The surface covered by the antibody in this study combined helices, strands and loops of the prophage DNA packaging protein NU1 from Lactobacillus. The binder was an Fv, a pair of heavy and light variable domains. All structures and outcomes came from computational prediction, and real binding could differ.

Target sequence: MNIVLSEEMQQELTDSLLHVVEDYLDSLQFESKEKQPFLGRKKAAEWFGVAPTTLDAWVKAGAPVAIVNGSRLYGKEPITQWLADHQITNDVSGK

Starting design: VH: EVKLLESGGGLVKPGGSLKLSCTASGISLRKQWMSWVRQIPEKRLEWVASITNDDQTFYPDSVAGRFTISRDNVRNILYLQMSSLRSEDTALYYCAREFDFDYWGQGTLVTVSS VL: DIVMTQAAFSNPVTLGTSASISCRSTKSVEDDDDDNGLYWYLQKPGQSPQLLIYQLSNLASGVPNRFSSSGSGTDFTLRISRVEAEDVGVYYCAQEYKSRWTFGGGTKLEIK

Computed backbone of the complex, before any changes:
């Protein structure tokens, strides 16, 4: 038995499937961003809790940036380590 | 204070080769992104080479295959090796620091002429 | 592939008034993170270029706040309020996209 869908039903099915795929891809993108070890500039600044211009200043001061196919990617762990290496502490022992 | 000083420019015939140097002081080139940018007198600036902190290199099509950017981190010198030179390569060549070209040298003049 | 277009001359301006310099690109300079890789440089007579504005609207260190930049997509404007004699020179826009750079042809600012 062959089932024939009208053009309107085919379009509705296609639109519904595309919508489901788009929703699924959006959810994966959201989870991936939370777990990504590398982010774009704005997302990295947000992750570190600073303005993007502050992140720019860190890079000018030597903070690491990865380049992949020309795109600039900011590593959570490498930049965190760079920040840790630049700590300035005033040790007031016994206080 | 960061200072960049280009050298090695001069007169060369078409088809010839020339190696430019940029000596840096006040900054270590080891983990810097650096570029070469040229300027034809009375004309526009043109980017010609970049090197990233992990030694990836980028070139525009106008010089790809003819120019090579490199650096010597021990001597703190950036290089531009130019080959198969053409008259349109005549320009003042600057080295500059990426990420936004916030430091520029004074330039070294390359003249390609018969 | 991106071409940056500027007029070669601005309209001459009177000291103390405002000037605007336009820059247009053939394609959007926004990256995947919606950052604009747009830059402005000033080259004063006899000097190397100096950075004025980076990533669309951020003032470089030491640049007075009478300079500002705005725009989106393909159309960008540098504004100079209260033009001073030291502002004379050629203004270049530039774009960066995926580590490749293109400069505009430059706009000469003239004082009446």
């Amino acid at each position: 038995m062959n089932i024939v869908l009208s053009e309107e039903m085919q379009q509705e099915l296609t639109d519904s499937l595309l919508h489901v795929v788009e929703d699924y891809l959006d959810s994966l993108q959201f989870e991936s961003k939370e777990k990504q070890p590398f982010l774009g500039r704005k997302k990295a600044a947000e992750w570190f809790g600073v303005a993007p211009t502050t992140l720019d200043a860190w890079v000018k001061a030597g903070a690491p940036v990865a380049i992949v196919n020309g795109s600039r990617l900011y590593g959570k762990e490498p930049i965190t380590q760079w920040l840790a290496d630049h700590q300035i502490t005033n040790d007031v022992s016994g206080k | 204070e960061v200072k960049l000083l280009e050298s090695g420019g001069g007169l060369v015939k078409p088809g010839g080769s020339l190696k430019l140097s940029c000596t840096a002081s006040g900054i270590s080139l080891r983990k810097q992104w650096m570029s070469w940018v040229r300027q034809i007198p009375e004309k526009r600036l043109e980017w010609v080479a970049s090197i990233t902190n992990d030694d990836q290199t980028f070139y525009p099509d106008s010089v790809a295959g003819r120019f090579t950017i490199s650096r010597d981190n021990v001597r703190n010198i950036l290089y531009l090796q130019m080959s198969s030179l053409r008259s349109e390569d005549t320009a003042l060549y600057y080295c500059a620091r990426e990420f936004d070209f916030d430091y520029w040298g004074q330039g070294t003049l390359v003249t390609v002429s018969s | 592939d991106i071409v940056m277009t500027q007029a070669a001359f601005s309209n001459p301006v009177t000291l103390g008034t405002s000037a605007s310099i336009s820059c247009r690109s053939t394609k959007s300079v926004e990256d995947d993170d919606d950052d604009n890789g747009l830059y402005w440089y000033l080259q004063k007579p006899g000097q190397s270029p100096q950075l004025l504005i980076y990533q669309l609207s951020n003032l470089a260190s030491g640049v007075p706040n009478r300079f500002s930049s705005s725009g989106s997509g393909t159309d960008f404007t540098l504004r100079i309020s209260r033009v001073e004699a030291e502002d004379v020179g050629v203004y270049y826009c530039a774009q960066e996209y995926k580590s490749r750079w293109t400069f505009g042809g430059g706009t000469k600012l003239e004082i009446k």

The site comprised Gly40 to Lys42, a helical stretch from Pro52 to Lys60, and a strand-and-loop segment from Ile67 to Leu73. Binder residues carry the prefix H: (heavy) or L: (light) and are numbered sequentially along each chain; target residues have no prefix. The starting design, which could not be placed reliably on the target, served as the first running best.

## Step 1: H:Asp102Glu

With H:Asp102Glu in CDR-H3, the design was expected to bind about as well as the start. The longer acidic side chain only grazed Lys60, and there was no dependable earlier pose for comparison. The running best was unchanged.

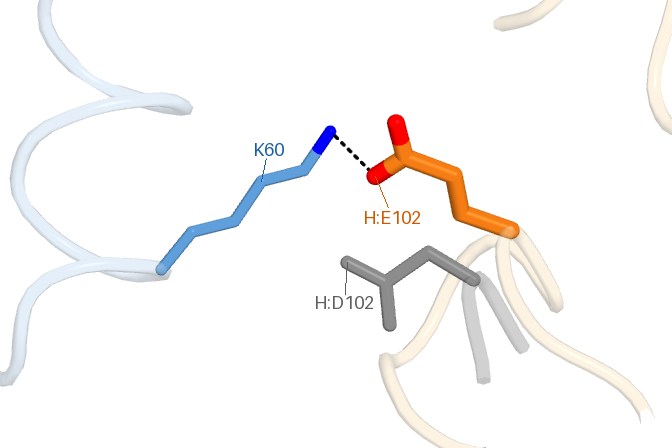
H:Asp102Glu is shown near Lys60, with the old side chain gray, the new one orange and target residues blue. Here and below, any dashes link polar atoms that lie close in one sampled model; the text goes by what most predictions agree on, which may be fewer bonds.

## Step 2: H:Phe99Trp

H:Phe99Trp, also in CDR-H3, gave what was expected to be a stronger binder and became the running best. Where the phenylalanine design had lacked a reliable pose, tryptophan lay against Asp56, Val59, Lys60, Val65 and Arg72 and hydrogen-bonded to Asp56. Its broad indole ring can cover valines and the aliphatic stems of charged residues while offering an NH donor, which probably helped anchor the loop.

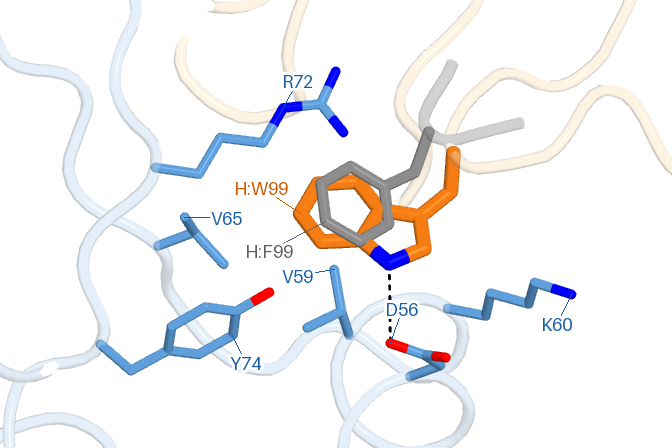
H:Phe99Trp is shown with Asp56, Val59, Lys60, Val65 and Arg72.

## Step 3: H:Asp102Tyr and L:Tyr54Trp

Combining H:Asp102Tyr with the framework substitution L:Tyr54Trp produced a design expected to be a far weaker binder, and neither was kept. In the running best, H:Asp102 formed a salt bridge with Lys60 and L:Tyr54 rested against Thr53; the variant could no longer be positioned with confidence. Lost charge pairing, added bulk or both could have been responsible.

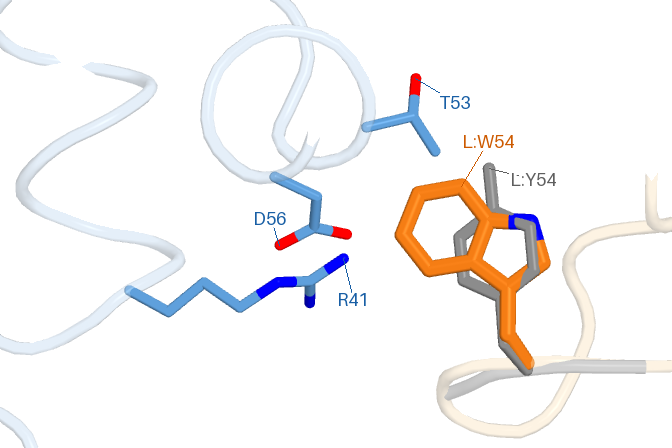
L:Tyr54Trp is shown near Arg41, Thr53 and Asp56, with the variant laid onto the earlier design's pose.

## Step 4: L:Asp33Phe and L:Ser99Thr

A stronger binder was expected from L:Asp33Phe in CDR-L1 together with L:Ser99Thr in CDR-L3, and both were carried forward. The aspartate had hydrogen-bonded to the backbone of Gly40 and Arg41; phenylalanine gave up those bonds, stayed against Gly40 and reached Leu73. Threonine remained hydrogen-bonded to the Gly70 backbone, although this model lacked serine's main-chain pairing with Gly70 and its bond to Arg72. Covering the hydrophobic Leu73 was a plausible source of the gain, but the step did not separate the substitutions.

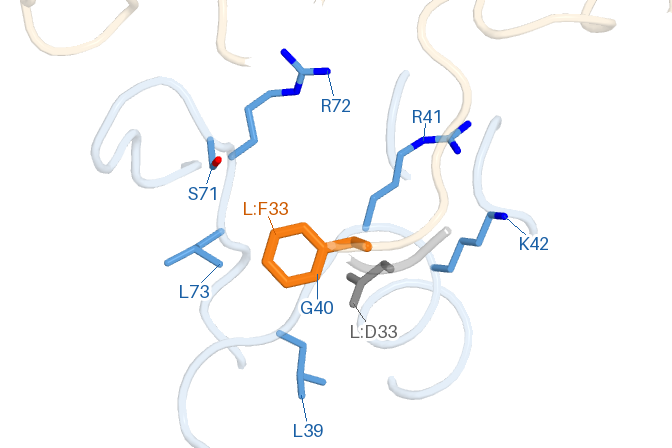
L:Asp33Phe is shown with Gly40, Arg41 and Leu73.

## Step 5: H:Trp33Phe and L:Tyr97Lys

The variant carrying H:Trp33Phe in CDR-H1 and L:Tyr97Lys in CDR-L3 was expected to be a stronger binder, so it replaced the running best. The tryptophan had touched Ile67 and Arg72, whereas the smaller phenylalanine made no consistent contact in this model. Neither tyrosine nor lysine at L:97 engaged the target steadily. The contacts did not explain the improvement.

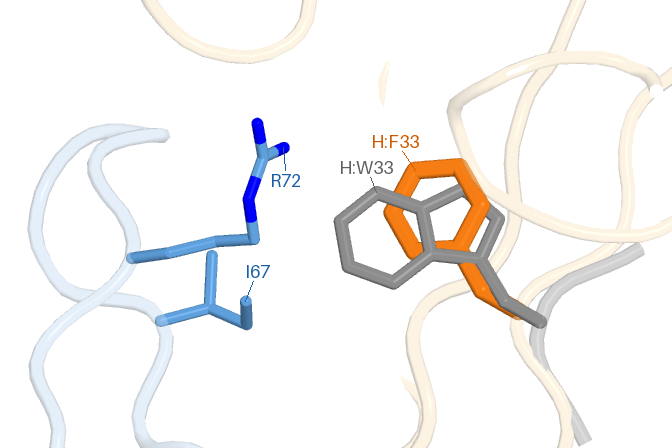
H:Trp33Phe is shown beside Ile67 and Arg72.

## Step 6: H:Asp102Tyr and L:Phe33Gln

When H:Asp102Tyr was paired with L:Phe33Gln, the result was expected to be a much weaker binder and was discarded. Tyrosine lost the salt bridge to Lys60, and glutamine retained Gly40 but not Leu73. H:Glu98 formed a new salt bridge with Lys60, apparently without making up for the combined loss of an ionic and a hydrophobic contact.

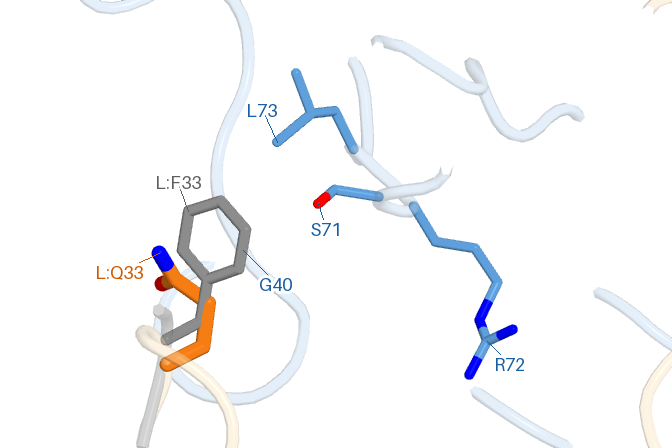
L:Phe33Gln is shown with Gly40, Arg72 and Leu73.

## Step 7: H:Thr52Val

H:Thr52Val in CDR-H2 left expected binding essentially unchanged and was not retained. Both side chains, which are similar in shape, sat against Ile67, suggesting that the threonine hydroxyl was dispensable. Elsewhere, H:Phe33 reached Val65 and Ile67 and H:Gln32 bonded to the Lys60 backbone, while H:Glu98 lost touch with Lys60.

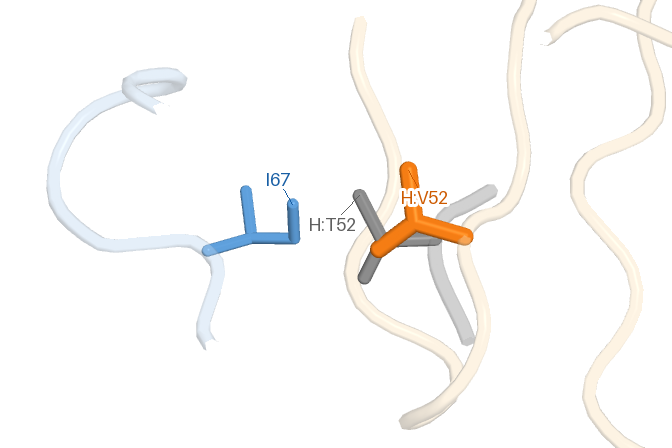
H:Thr52Val is shown next to Ile67.

## Step 8: L:Tyr54Ile

The framework substitution L:Tyr54Ile was expected to make a stronger binder and entered the running best. Tyrosine had leaned on Thr53, whereas isoleucine only brushed Arg41, Thr53 and Asp56. H:Phe33 gained contact with Ile67, and L:Asp35 exchanged its salt bridge with Arg41 for a hydrogen bond to that residue's backbone. Other changes looked unfavorable: H:Asn53 lost its bond to the Val65 backbone, and H:Asp100 approached the similarly charged Asp56. Removing the ring may have let the domains settle better overall, although the contacts gave no clear explanation.

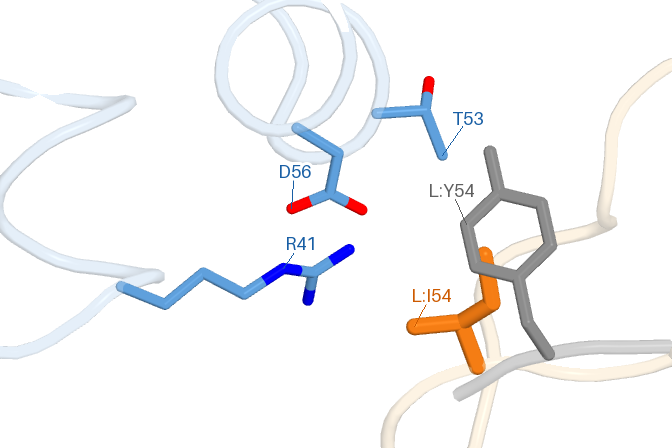
L:Tyr54Ile is shown with Arg41, Thr53 and Asp56.

## Step 9: H:Asp102Arg

Reversing a charge with H:Asp102Arg yielded a design expected to be a weaker binder, and the aspartate stayed. The salt bridge to Lys60 disappeared, and arginine found no lasting partner. H:Trp99 also shifted from Asp56 and Val59 toward Arg41, and H:Phe33 left Ile67. This single substitution supported the inference that an acid opposite Lys60 helped hold CDR-H3 in place, consistent with both variants containing H:Tyr102.

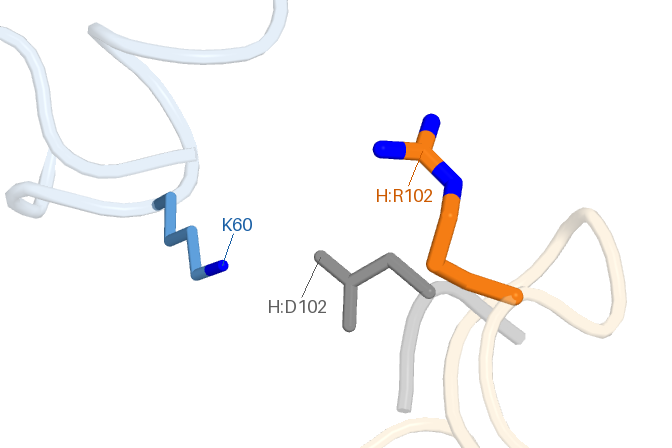
H:Asp102Arg is shown near Lys60.

## Step 10: H:Phe33Lys and L:Gln55Glu

A weaker binder was expected when H:Phe33Lys accompanied L:Gln55Glu in CDR-L2, and the running best stood. Glutamine had hydrogen-bonded to Arg41, and glutamate formed salt bridges with both Arg41 and Arg72. Lysine, however, gave up the phenylalanine's contact with Ile67, and H:Trp99 lost Asp56 while gaining Ile67. New salt bridges thus did not ensure improvement, though the effect of glutamate alone remained unknown.

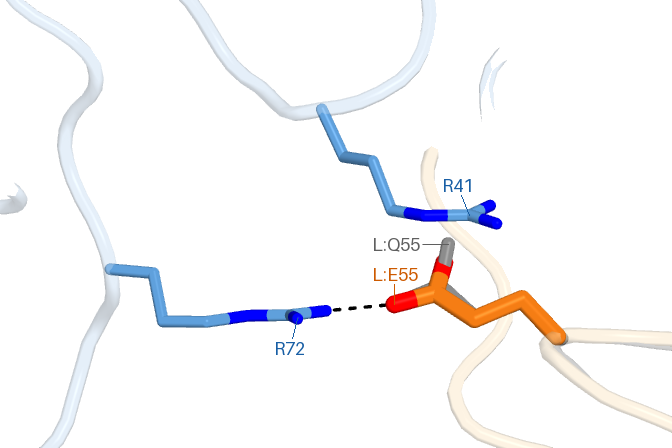
L:Gln55Glu is shown with Arg41 and Arg72, with the old binder laid onto the new pose.

## Step 11: H:Phe33Arg and L:Lys98Thr

H:Phe33Arg with L:Lys98Thr in CDR-L3 was expected to give a far weaker binder; both were dropped. Arginine scarcely reached Ile67, and threonine only skimmed Asn69 and Gly70, where lysine had lain against Gly70. H:Phe58 also lost Gly70, and H:Trp99 moved from Asp56 and Lys60 toward Ile67. As in the previous step, a positive charge at H:33 coincided with a displaced tryptophan and may have suited the hydrophobic Ile67 poorly, but again a second substitution was present.

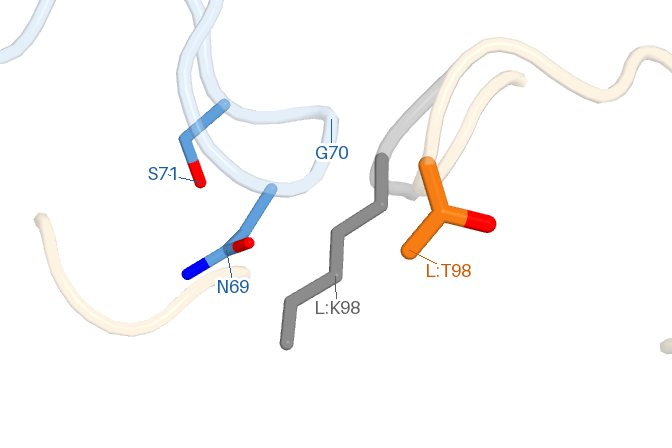
L:Lys98Thr is shown beside Asn69, Gly70 and Ser71.

## Step 12: L:Ile54Phe

On its own, L:Ile54Phe was expected to make a much weaker binder, so isoleucine was retained. Phenylalanine pressed against Thr53, which isoleucine had only brushed, and L:Asn58 lost its hydrogen bond to Arg41. Together with the tyrosine and tryptophan variants, this suggested that an aromatic ring at L:54 crowded the interface.

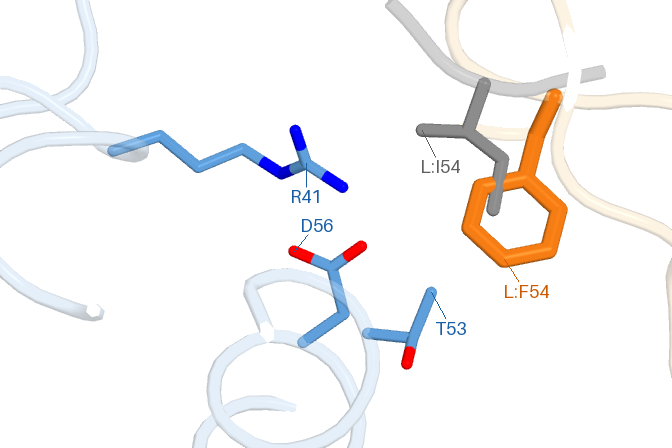
L:Ile54Phe is shown with Arg41, Thr53 and Asp56.

## Step 13: L:Asn58Gly

After L:Asn58Gly in CDR-L2, the design was expected to be neither a stronger nor a weaker binder, and the running best remained. Glycine removed the hydrogen bond to Arg41 and most of the contact with Thr53. These interactions appeared expendable, so loss of the same bond was unlikely to explain the preceding result by itself.

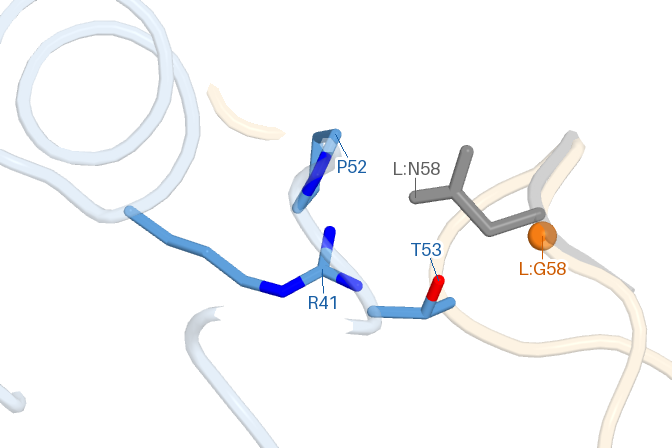
L:Asn58Gly is shown near Arg41, Pro52 and Thr53.

## Step 14: H:Thr52Ile and L:Thr99Ser

H:Thr52Ile and the reversion L:Thr99Ser were together expected to give a comparable binder and were not adopted. Isoleucine met Ile67 as threonine had, and H:Phe33 gained contact with Arg72. At L:99, serine and threonine made the same hydrogen bonds to the Gly70 backbone, including main-chain pairing. This apparent equivalence pointed, indirectly, to L:Phe33 as the likelier contributor in step 4.

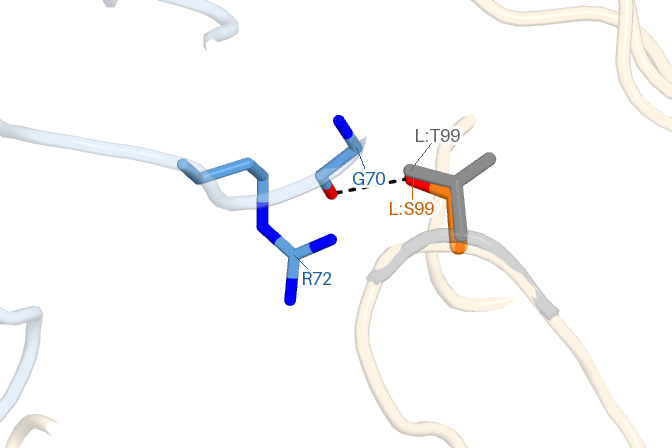
L:Thr99Ser is shown with Gly70 and Arg72.

## Step 15: H:Trp99Glu

H:Trp99Glu produced what was expected to be a far weaker binder and was set aside. Tryptophan had covered Asp56, Val59, Lys60 and Arg72. Glutamate still touched Val59 and Lys60 and formed salt bridges with Arg41 and Arg72, but it brought negative charge close to Asp56, and L:Asn58 lost its contacts. The ionic pairs probably could not offset that repulsion and the loss of the broad ring.

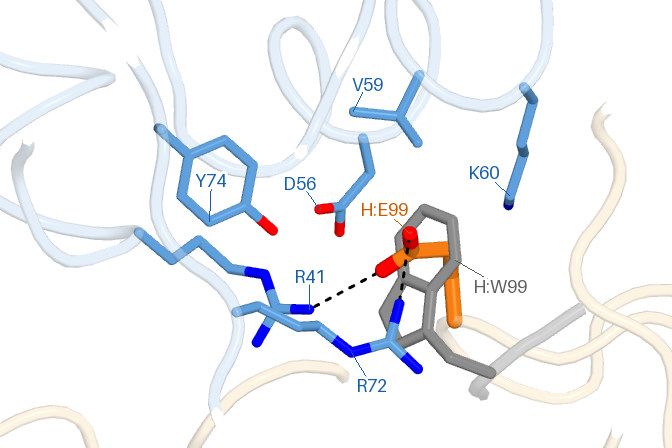
H:Trp99Glu is shown with Arg41, Asp56, Val59, Lys60 and Arg72.

## The resulting design and the target's preferences

The best design overall emerged from step 8 and carried H:Trp33Phe, H:Phe99Trp, L:Asp33Phe, L:Tyr54Ile, L:Tyr97Lys and L:Ser99Thr. It had a confidently modelled interface and was expected to be a far stronger binder than the start.

Final design: VH: EVKLLESGGGLVKPGGSLKLSCTASGISLRKQFMSWVRQIPEKRLEWVASITNDDQTFYPDSVAGRFTISRDNVRNILYLQMSSLRSEDTALYYCAREWDFDYWGQGTLVTVSS VL: DIVMTQAAFSNPVTLGTSASISCRSTKSVEDDFDDNGLYWYLQKPGQSPQLLIIQLSNLASGVPNRFSSSGSGTDFTLRISRVEAEDVGVYYCAQEKKTRWTFGGGTKLEIK

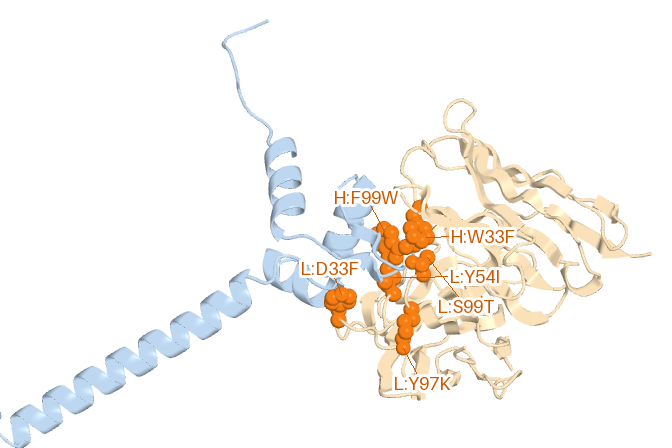
The whole final complex is shown with the target pale blue, the binder pale orange and side chains that differ from the start as orange spheres.

The predictions favored, most clearly, tryptophan at H:99 across Asp56, Val59, Lys60 and Arg72, aspartate at H:102 opposite Lys60, and a non-aromatic isoleucine at L:54. Paired substitutions gave more tentative support to phenylalanine at L:33 over Gly40 and Leu73, phenylalanine at H:33 beside Ile67, and lysine at L:98 against Gly70. Serine or threonine at L:99 served to hydrogen-bond the Gly70 backbone, H:52 tolerated threonine, valine or isoleucine, and L:58 could do without its side chain.

The predictions disfavored aromatic rings at L:54, arginine and probably tyrosine at H:102, glutamate at H:99 and, less certainly, basic residues at H:33. Although the site was rich in positive charge, neither variant that added an acid bridging Arg41 and Arg72 improved predicted binding. The models instead favored keeping the acid at Lys60 and covering the site's nonpolar surfaces with side chains of suitable size.